Binder design against a STAS domain-containing protein

The target is a STAS domain-containing protein: MTVSISQTADFQVFGFSKDLTIFNVHDCLEQLQPVLEKKPEKVLLDLSEIEDIDTAGLQLVWWLVLQLQQQGMAKVTGADNGVVQRLLDIYQFEFPDNLE

The starting antibody Fv, numbered sequentially along each chain: VH: QVQLQQSDAELVKPGASVKISCKASGYNADFYHLHWAKQKPEQGLEWIGYIQLVTGKAKYNEKFKGKATLTADKSSSTAYMQLNSLTSEDSAVYFCKRGSHGHWGQGTTLTVSS VL: DIQMTQSPASLSVSVGETVTITCRASENIGNRVAWYQQKQGKSPQLLVYAASNLADGVPSRFSGSGSGTQYSLKINSLQSEDFGSYYCQHYYVVPLTFGGGTRLEIK

Predicted starting complex, target first:
């Protein structure tokens, strides 16, 4: 299972692990959809356990940030993961609310 | 103003464990990880890991897995580092710091002596 | 892991001189470099972040530069309070690593 859904006192957490690629981004989004429909106001997207990511995976994370920020706070953590950081550099891209 | 207040110096025997605390104040802890670093006398700095205060999740330098355990109590804005199976090689000053770069705690000196 | 090779390991200089300390990263780190000053018995203090941004309250005689794998901290017209140890650090990817340090002493 490559996406996990959990809750802290303040944040809805979406954890991504193992692969986040063209081969599974649709399945990840389907698993997230019921929670997204509840319009959570504070969301943390955790990339720290990703082992492999491609452009489709990055696009899913960015799309999620944009959707969630329209209704509340969305933050990213774990982009300092090497496979994620190198992909971000290829696109000269930074997440705007990255936790470091 | 940002403050990272660490617990007092410790003198312990080999084989024991110790738990060092770092209380954060003066900033929004939701926006920063709390990092830990080790400095031995006459040696450089080593990064141990960080903890996300929001989630309680930690990331470790591989060198310190099994030696250090990072935890947090979000309600008190306090992070903890437990060091296990202490040897003289663990004698050092340990710092917490806000984020990947930034403000540092005052340091906690650990002395492991028989 | 990314190695940060800092040089020189020590310098003996006089007040009023200009000093350059260098750090070489083993791979491109995207300007994600911090420089710290540490006085004996004290915690490190941030001088520079993102390779060239001066931290608040740091005197303008300090400056950072560089890109890719090569980074420098320059101290113009040294003052007596500038003596101590200096460290570079990358924060590009985990694990974070520090340079070996530069001890700056009065000649």
């Amino acid at each position: 299972m490559t996406v996990s859904i959990s809750q802290t006192a303040d944040f809805q957490v979406f954890g991504f692990s193992k692969d986040l690629t063209i081969f599974n981004v649709h399945d990840c989004l389907e698993q997230l959809q019921p929670v997204l429909e509840k319009k959570p106001e504070k969301v943390l997207l955790d990339l720290s356990e990703i082992e492999d990511i491609d452009t489709a995976g990055l696009q899913l994370v960015w799309w999620l940030v944009l959707q969630l920020q329209q209704q509340g706070m969305a933050k990213v953590t774990g982009a300092d993961n090497g496979v994620v950081q190198r992909l971000l550099d290829i696109y000269q891209f930074e997440f705007p609310d990255n936790l470091e | 103003q940002v403050q990272l207040q660490q617990s007092d110096a410790e003198l312990v025997k080999p084989g024991a464990s110790v738990k060092i605390s770092c209380k954060a104040s003066g900033y929004n802890a939701d926006f920063y990880h709390l990092h830990w670093a080790k400095q031995k006398p006459e040696q450089g700095l080593e990064w141990i890991g960080y903890i996300q205060l929001v989630t309680g999740k930690a990331k470790y330098n591989e060198k310190f897995k099994g030696k250090a355990t990072l935890t947090a109590d979000k309600s008190s804005s306090t992070a903890y580092m437990q060091l296990n199976s202490l040897t003289s090689e663990d004698s050092a000053v340990y710092f917490c710091k806000r984020g990947s770069h930034g403000h540092w705690g005052q340091g906690t000196t650990l002395t492991v002596s028989s | 892991d990314i190695q940060m090779t800092q040089s020189p390991a020590s310098l003996s200089v006089s007040v009023g001189e200009t000093v350059t300390i260098t750090c070489r990263a083993s791979e491109n780190i995207g300007n994600r470099v911090a420089w710290y000053q540490q006085k004996q018995g004290k915690s490190p203090q941030l001088l520079v972040y993102a390779a060239s941004n001066l931290a608040d309250g740091v005197p303008s005689r300090f400056s950072g530069s560089g890109s890719g794998t090569q980074y420098s901290l320059k101290i113009n017209s040294l003052q007596s309070e500038d003596f101590g140890s200096y460290y570079c650090q990358h924060y590009y990817v985990v694990p974070l690593t520090f340079g070996g340090g530069t001890r700056l002493e009065i000649k």

All structures and effects on binding here are computed from models of the interface, not measured.

Step 1 makes the replacements VH K59Y and G99Y. VH Lys59 hydrogen-bonds to the backbone of target Ser48, and VH Gly99 grazes target Glu100. Should both be made, recognition of the target is predicted to deteriorate, so the starting design remains the parent. The variant has no reliable modelled placement, so contacts cannot explain the loss.

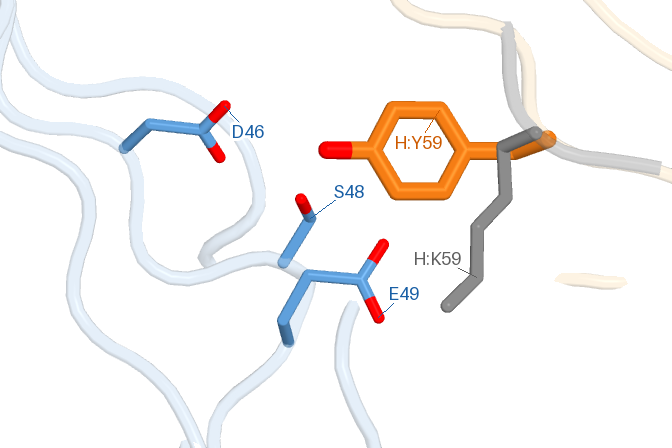
VH K59Y overlaid on the parent's pose, with the old side chain gray, the new orange, and target Asp46, Ser48 and Glu49 blue. Throughout, dashed lines are the polar contacts of just the one model drawn; the discussion ignores those that don't recur across predictions.

Step 2 pairs VH K57R with VL Y92W. VH Lys57 forms a salt bridge with target Asp46, while VL Tyr92 rests against target Gln85 and Asp89, hydrogen-bonding to the latter. In this variant, the predicted bond with the target is weaker than in the parent. No clear pose emerges; the larger side chains may fit poorly despite their similar chemistry.

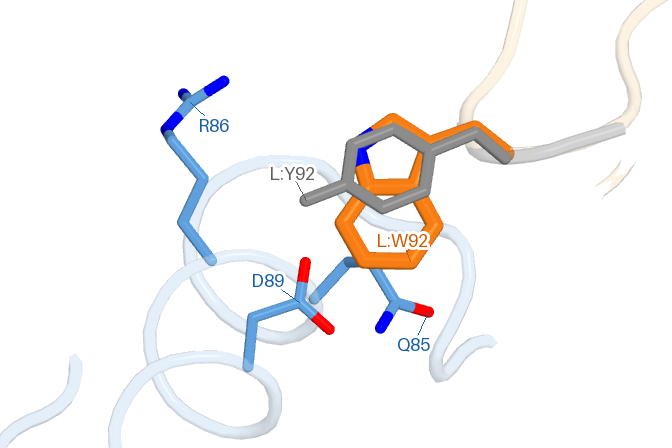
VL Y92W overlaid on the parent's pose, near target Gln85, Arg86 and Asp89.

Step 3 tries VH H33D and VL Y92F. VH His33 hydrogen-bonds to target Thr77 and touches Leu99 and Glu100; VL Tyr92 bonds to target Asp89. When introduced, the pair is expected to impair binding. The pose is uncertain, and neither replacement can be blamed individually.

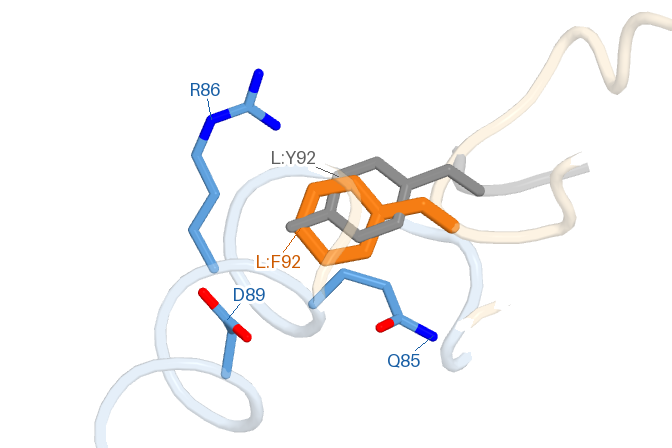
VL Y92F beside target Gln85, Arg86 and Asp89.

Step 4 combines VH G99Y, at the glycine near target Glu100, with VL Y92S, which removes the ring lying against target Gln85 and Asp89. The variant probably binds less strongly, according to the model. Lost aromatic packing could contribute, though no dependable structure confirms it.

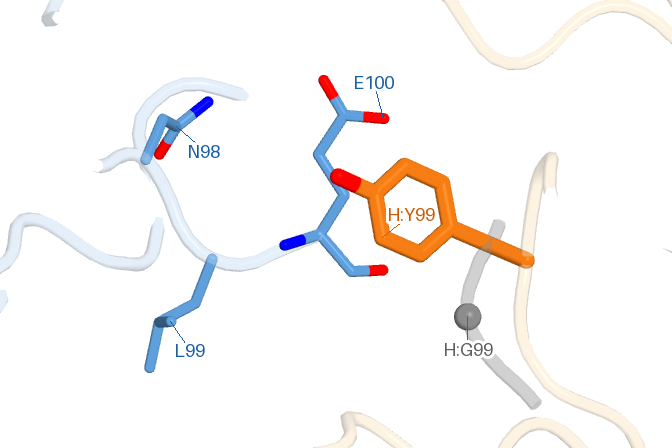
VH G99Y overlaid on the parent's pose, near target Asn98, Leu99 and Glu100.

Step 5 introduces VH D30L, H33N and Q52N with VL V93S. VH Asp30 sits by target Asp10 and Phe11, VH His33 bonds to target Thr77, and VH Gln52 brushes target Leu44, Asp46 and Thr77. VL Val93 contacts target Asp80, Gly82 and Gln85. The set likely makes a looser binder, as computed. Its placement is unresolved, and any relief of repulsion between the aspartates seems outweighed.

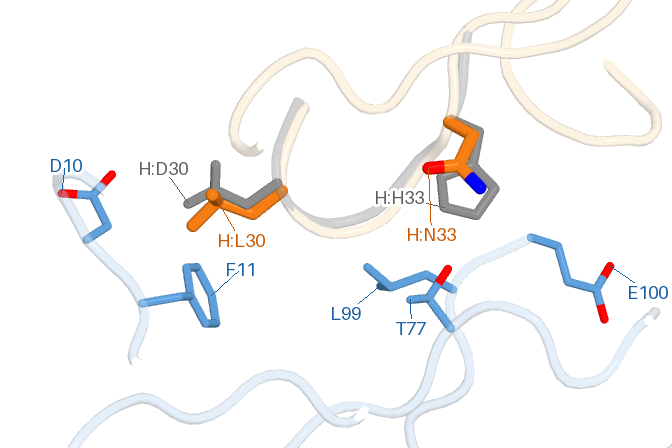
VH D30L and H33N overlaid on the parent's pose, near target Asp10, Phe11 and Thr77.

Step 6 makes VH G99K and S100T with VL Y91D and Y92Q. VH Ser100 hydrogen-bonds to target Glu100, which VH Gly99 and VL Tyr91 skim, and VL Tyr92 meets target Gln85 and Asp89. Should these be made, predicted recognition will deteriorate. No trustworthy pose results, but a new acid near target Glu100 may be unfavorable.

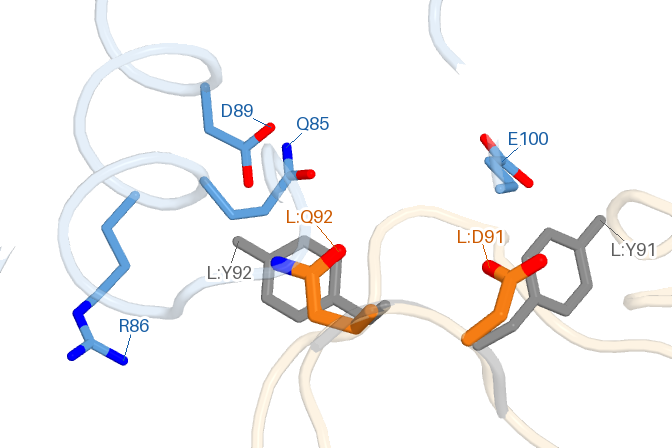
VL Y92Q and Y91D overlaid on the parent's pose, near target Gln85, Asp89 and Glu100.

Step 7 tests VL R32Y and V94I. VL Arg32 forms a salt bridge with target Glu94, and VL Val94 lies against target Asp80, their backbones hydrogen-bonded. In this variant, the modelled bond is weaker than in the parent. The geometry is unsettled, but neutral tyrosine cannot keep the salt bridge, a plausible cost.

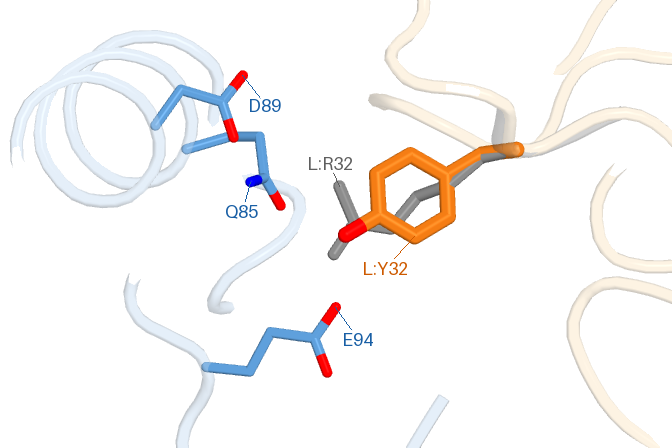
VL R32Y overlaid on the parent's pose, near target Gln85, Asp89 and Glu94.

Step 8 joins VH F31Y, T55N and K57R to VL R32Y. VH Phe31 leans on target Lys75, and VH Thr55 lightly touches target Thr8, Val13 and Leu44. VH Lys57 and VL Arg32 pair with target Asp46 and Glu94, respectively. Introduced together, they impair predicted binding. Without a credible pose, the cause stays open.

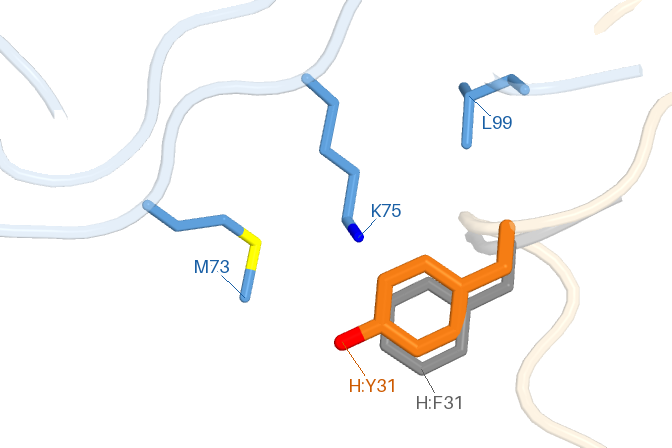
VH F31Y overlaid on the parent's pose, near target Met73, Lys75 and Leu99.

Step 9 makes VH V54I, where valine touches target Phe11, and VL V94P, where valine bonds to the backbone of target Asp80. The variant is predicted to bind less strongly. Its contacts are uncertain, although proline, lacking an amide hydrogen, could disturb that backbone pairing.

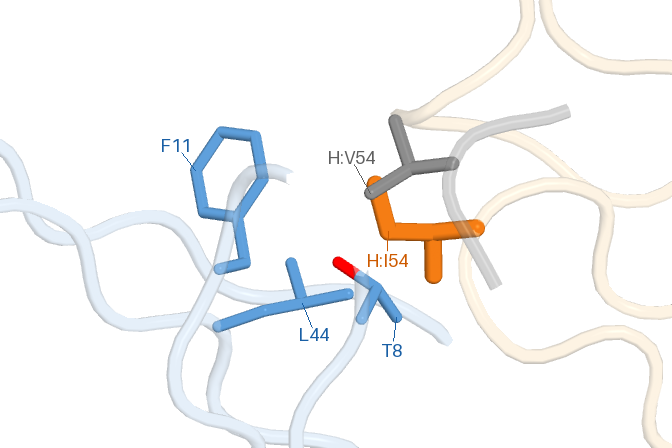
VH V54I beside target Thr8, Phe11 and Leu44.

Step 10 combines VH F31Y, Y50W and G99L with VL V94A. VH Phe31 contacts target Lys75, VH Tyr50 and Gly99 just reach target Asp80 and Glu100, respectively, and VL Val94 holds target Asp80. The computed result is a looser binder than the parent. Enlarging three VH side chains might crowd the interface, but no firm pose shows this.

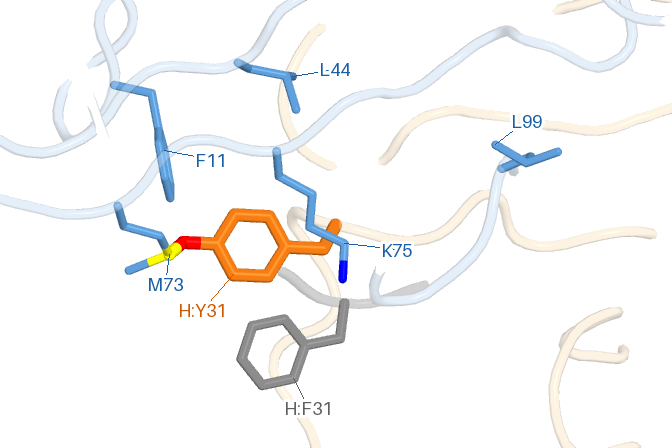
VH F31Y among target Phe11, Leu44, Met73, Lys75 and Leu99.

Step 11 pairs VL A55K and Y92F. VL Ala55 has no lasting target contact, whereas VL Tyr92 engages target Gln85 and Asp89. Should both be made, recognition is expected to deteriorate. The model cannot place the variant securely and offers no structural explanation.

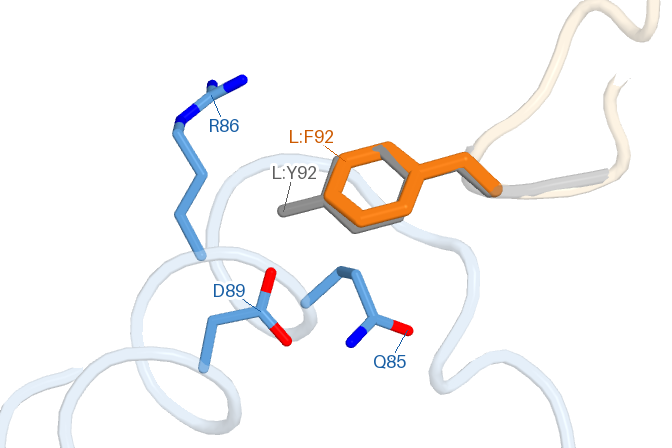
VL Y92F overlaid on the parent's pose, near target Gln85, Arg86 and Asp89.

Step 12 makes VH V54I and VL V94A, enlarging the valine on target Phe11 and trimming the one on target Asp80. In this variant, the predicted bond is weaker than in the parent, with no settled pose. Every replacement of VL Val94 has accompanied a loss, suggesting that valine fits well, though none is tested alone.

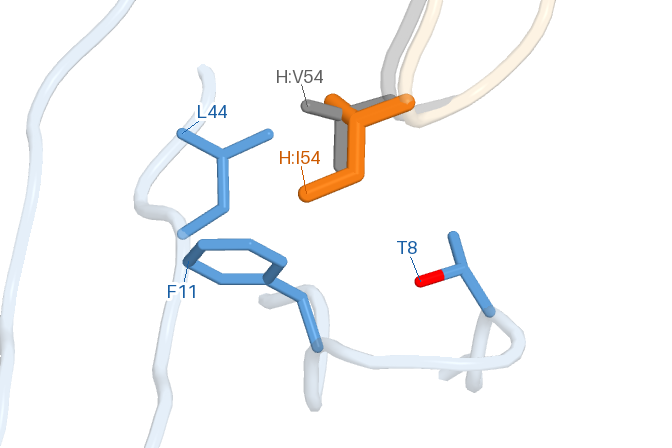
VH V54I overlaid on the parent's pose, near target Thr8, Phe11 and Leu44.

Step 13 combines VL R32K and Y92F. VL Arg32 supplies the salt bridge to target Glu94, and VL Tyr92 the hydrogen bond to target Asp89. When introduced, the pair greatly improves predicted binding, and this variant becomes the parent.

VL Lys32 keeps the salt bridge and also touches target Gln85. VL Phe92 lies across target Gln85, Arg86 and Asp89, while VL Asn28 gains a hydrogen bond to that aspartate. This helix seems to accept a plain ring when a neighbor supplies the polar partner. Since Y92F also appears in the losses of steps 3 and 11, the gain may depend on lysine or on the combination.

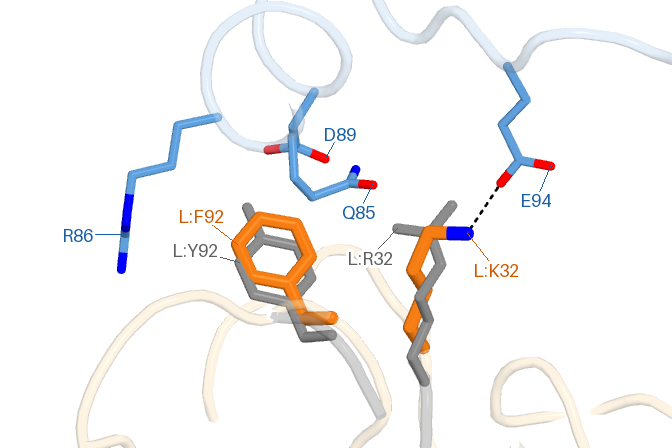
VL Y92F and R32K beside target Gln85, Arg86, Asp89 and Glu94.

Step 14 introduces VH V54Y and S100T with VL Y91V and F92V. VH Val54 contacts target Phe11 and Leu44, VH Ser100 bonds to target Glu100, VL Tyr91 grazes that glutamate, and VL Phe92 covers the target helix. The variant probably binds far less strongly, by this prediction. No reliable pose remains; crowding at VH 54 or losing the ring at VL 92 could contribute.

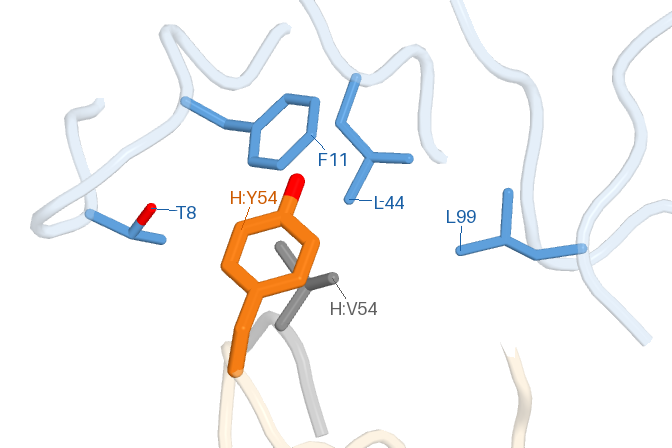
VH V54Y overlaid on the parent's pose, near target Thr8, Phe11, Leu44 and Leu99.

Step 15 makes VH D30L and H33N. VH Asp30 lies near the like charge of target Asp10. VH His33 hydrogen-bonds to target Thr77 and the Leu99 backbone, and touches Glu100. The pair likely makes a much looser binder in the model. With no dependable pose, one can only suspect that losing the histidine's contacts costs more than removing the repulsion gains.

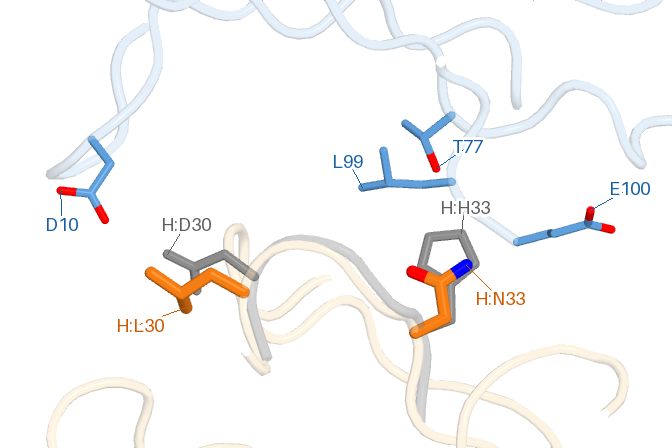
VH H33N and D30L overlaid on the parent's pose, near target Asp10, Thr77 and Leu99.

Step 16 tests VH Y32W and H33D. VH Tyr32 has no consistent contact, while VH His33 engages target Thr77, Leu99 and Glu100. Should both be made, recognition is predicted to improve, and both pass into the parent.

VH Trp32 rests against target Lys75 and Leu99, and VH Asp33 keeps the bond to target Thr77. VH Asn28 now touches target Met73 and Leu99, and VH Asp30 meets target Phe11, but VH His35 and Ser100 lose their hydrogen bonds to target Glu100. Broader packing around the large indole plausibly compensates, which would fit H33D faring worse without it in step 3.

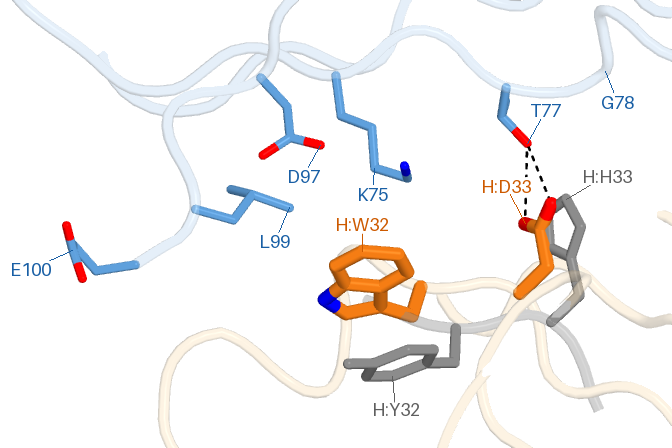
VH H33D and Y32W beside target Lys75, Thr77, Leu99 and Glu100.

Step 17 combines VH Y50L with VL N28L, N53R and V93Y. VH Tyr50 now hydrogen-bonds to target Asp80, and VL Asn28 to target Asp89. VL Asn53 has no stable target partner, and VL Val93 touches target Asp80, Asn81 and Gln85. In this variant, the predicted bond is stronger than in the parent, so all four carry forward.

VL Arg53 forms a salt bridge with target Glu94, and VL Tyr93 lies on target Asn81 and Gly82. Both leucines give up hydrogen bonds. VH Lys59 settles against target Asp80, although VH Asp33 also nears that like charge. The new charge pair and a ring against the glycine-containing loop may outweigh these costs, but their shares cannot be separated.

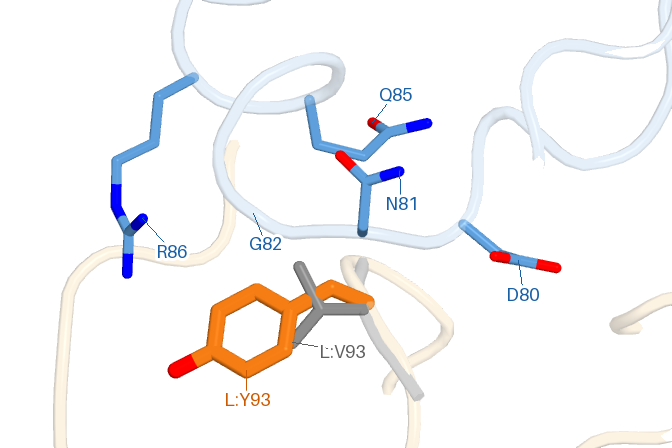
VL V93Y beside target Asp80, Asn81, Gly82 and Gln85.

Step 18 makes VH F31L and VL F92H. VH Phe31 nestles among target Phe11, Lys42, Met73, Ala74, Lys75 and Leu99, and VL Phe92 spans target Gln85, Arg86 and Asp89. When introduced, the pair severely impairs predicted binding, and the parent stays.

VH Leu31 reaches only target Phe11, Leu44 and Leu99. VL His92 hydrogen-bonds to target Asp89 but leaves Arg86, which also loses its salt bridge with VL Glu27, and VH Lys59 stops packing against target Asp80. New hydrogen bonds, including one from VH Asn28 to target Lys42, apparently cannot repay these losses.

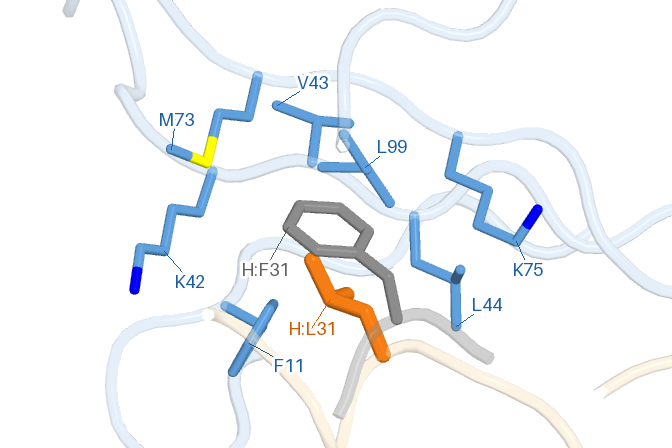
VH F31L among target Phe11, Lys42, Leu44, Met73, Lys75 and Leu99.

The best design overall comes from step 17 and has a confidently modelled interface. It carries VH Y32W, H33D and Y50L with VL N28L, R32K, N53R, Y92F and V93Y, and is predicted to bind far better than the start: VH: QVQLQQSDAELVKPGASVKISCKASGYNADFWDLHWAKQKPEQGLEWIGLIQLVTGKAKYNEKFKGKATLTADKSSSTAYMQLNSLTSEDSAVYFCKRGSHGHWGQGTTLTVSS VL: DIQMTQSPASLSVSVGETVTITCRASELIGNKVAWYQQKQGKSPQLLVYAASRLADGVPSRFSGSGSGTQYSLKINSLQSEDFGSYYCQHYFYVPLTFGGGTRLEIK

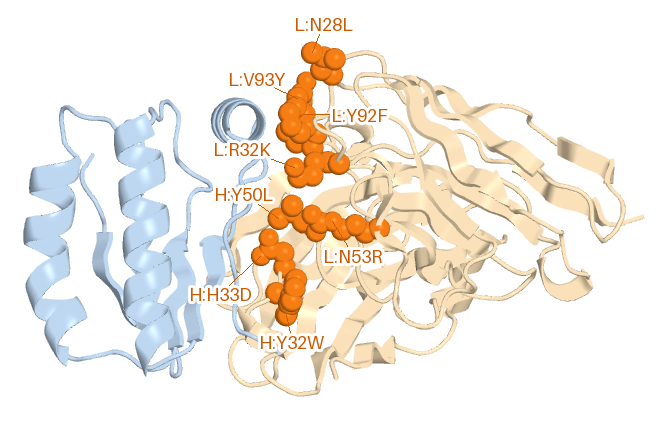
The whole final complex, with the target pale blue, the binder pale orange and side chains that differ from the start as orange spheres.

The predictions favor aromatic packing on two target surfaces. Phenylalanine at VH 31 and tryptophan at VH 32 cover the patch around target Phe11, Met73, Lys75 and Leu99, supported by a compact valine at VH 54. Phenylalanine at VL 92 suits the target helix at Gln85, Arg86 and Asp89, while VL Tyr93 and Val94 hold the target's Asp80 to Gly82 stretch.

They also favor complementary charges: VH Lys57 with target Asp46 and Glu49, VH Lys59 with target Asp80, VL Arg53 with target Glu94, and VL Glu27 with target Arg86. VH 33 keeps a hydrogen bond to target Thr77 through the improvements.

Because replacements always come in groups, the cautions are tentative. The predictions argue against enlarging VH Gly99 or Val54, replacing VL Val94, removing the positive partners of the target's acids, or trading the phenyl rings at VH 31 and VL 92 for smaller or more polar side chains.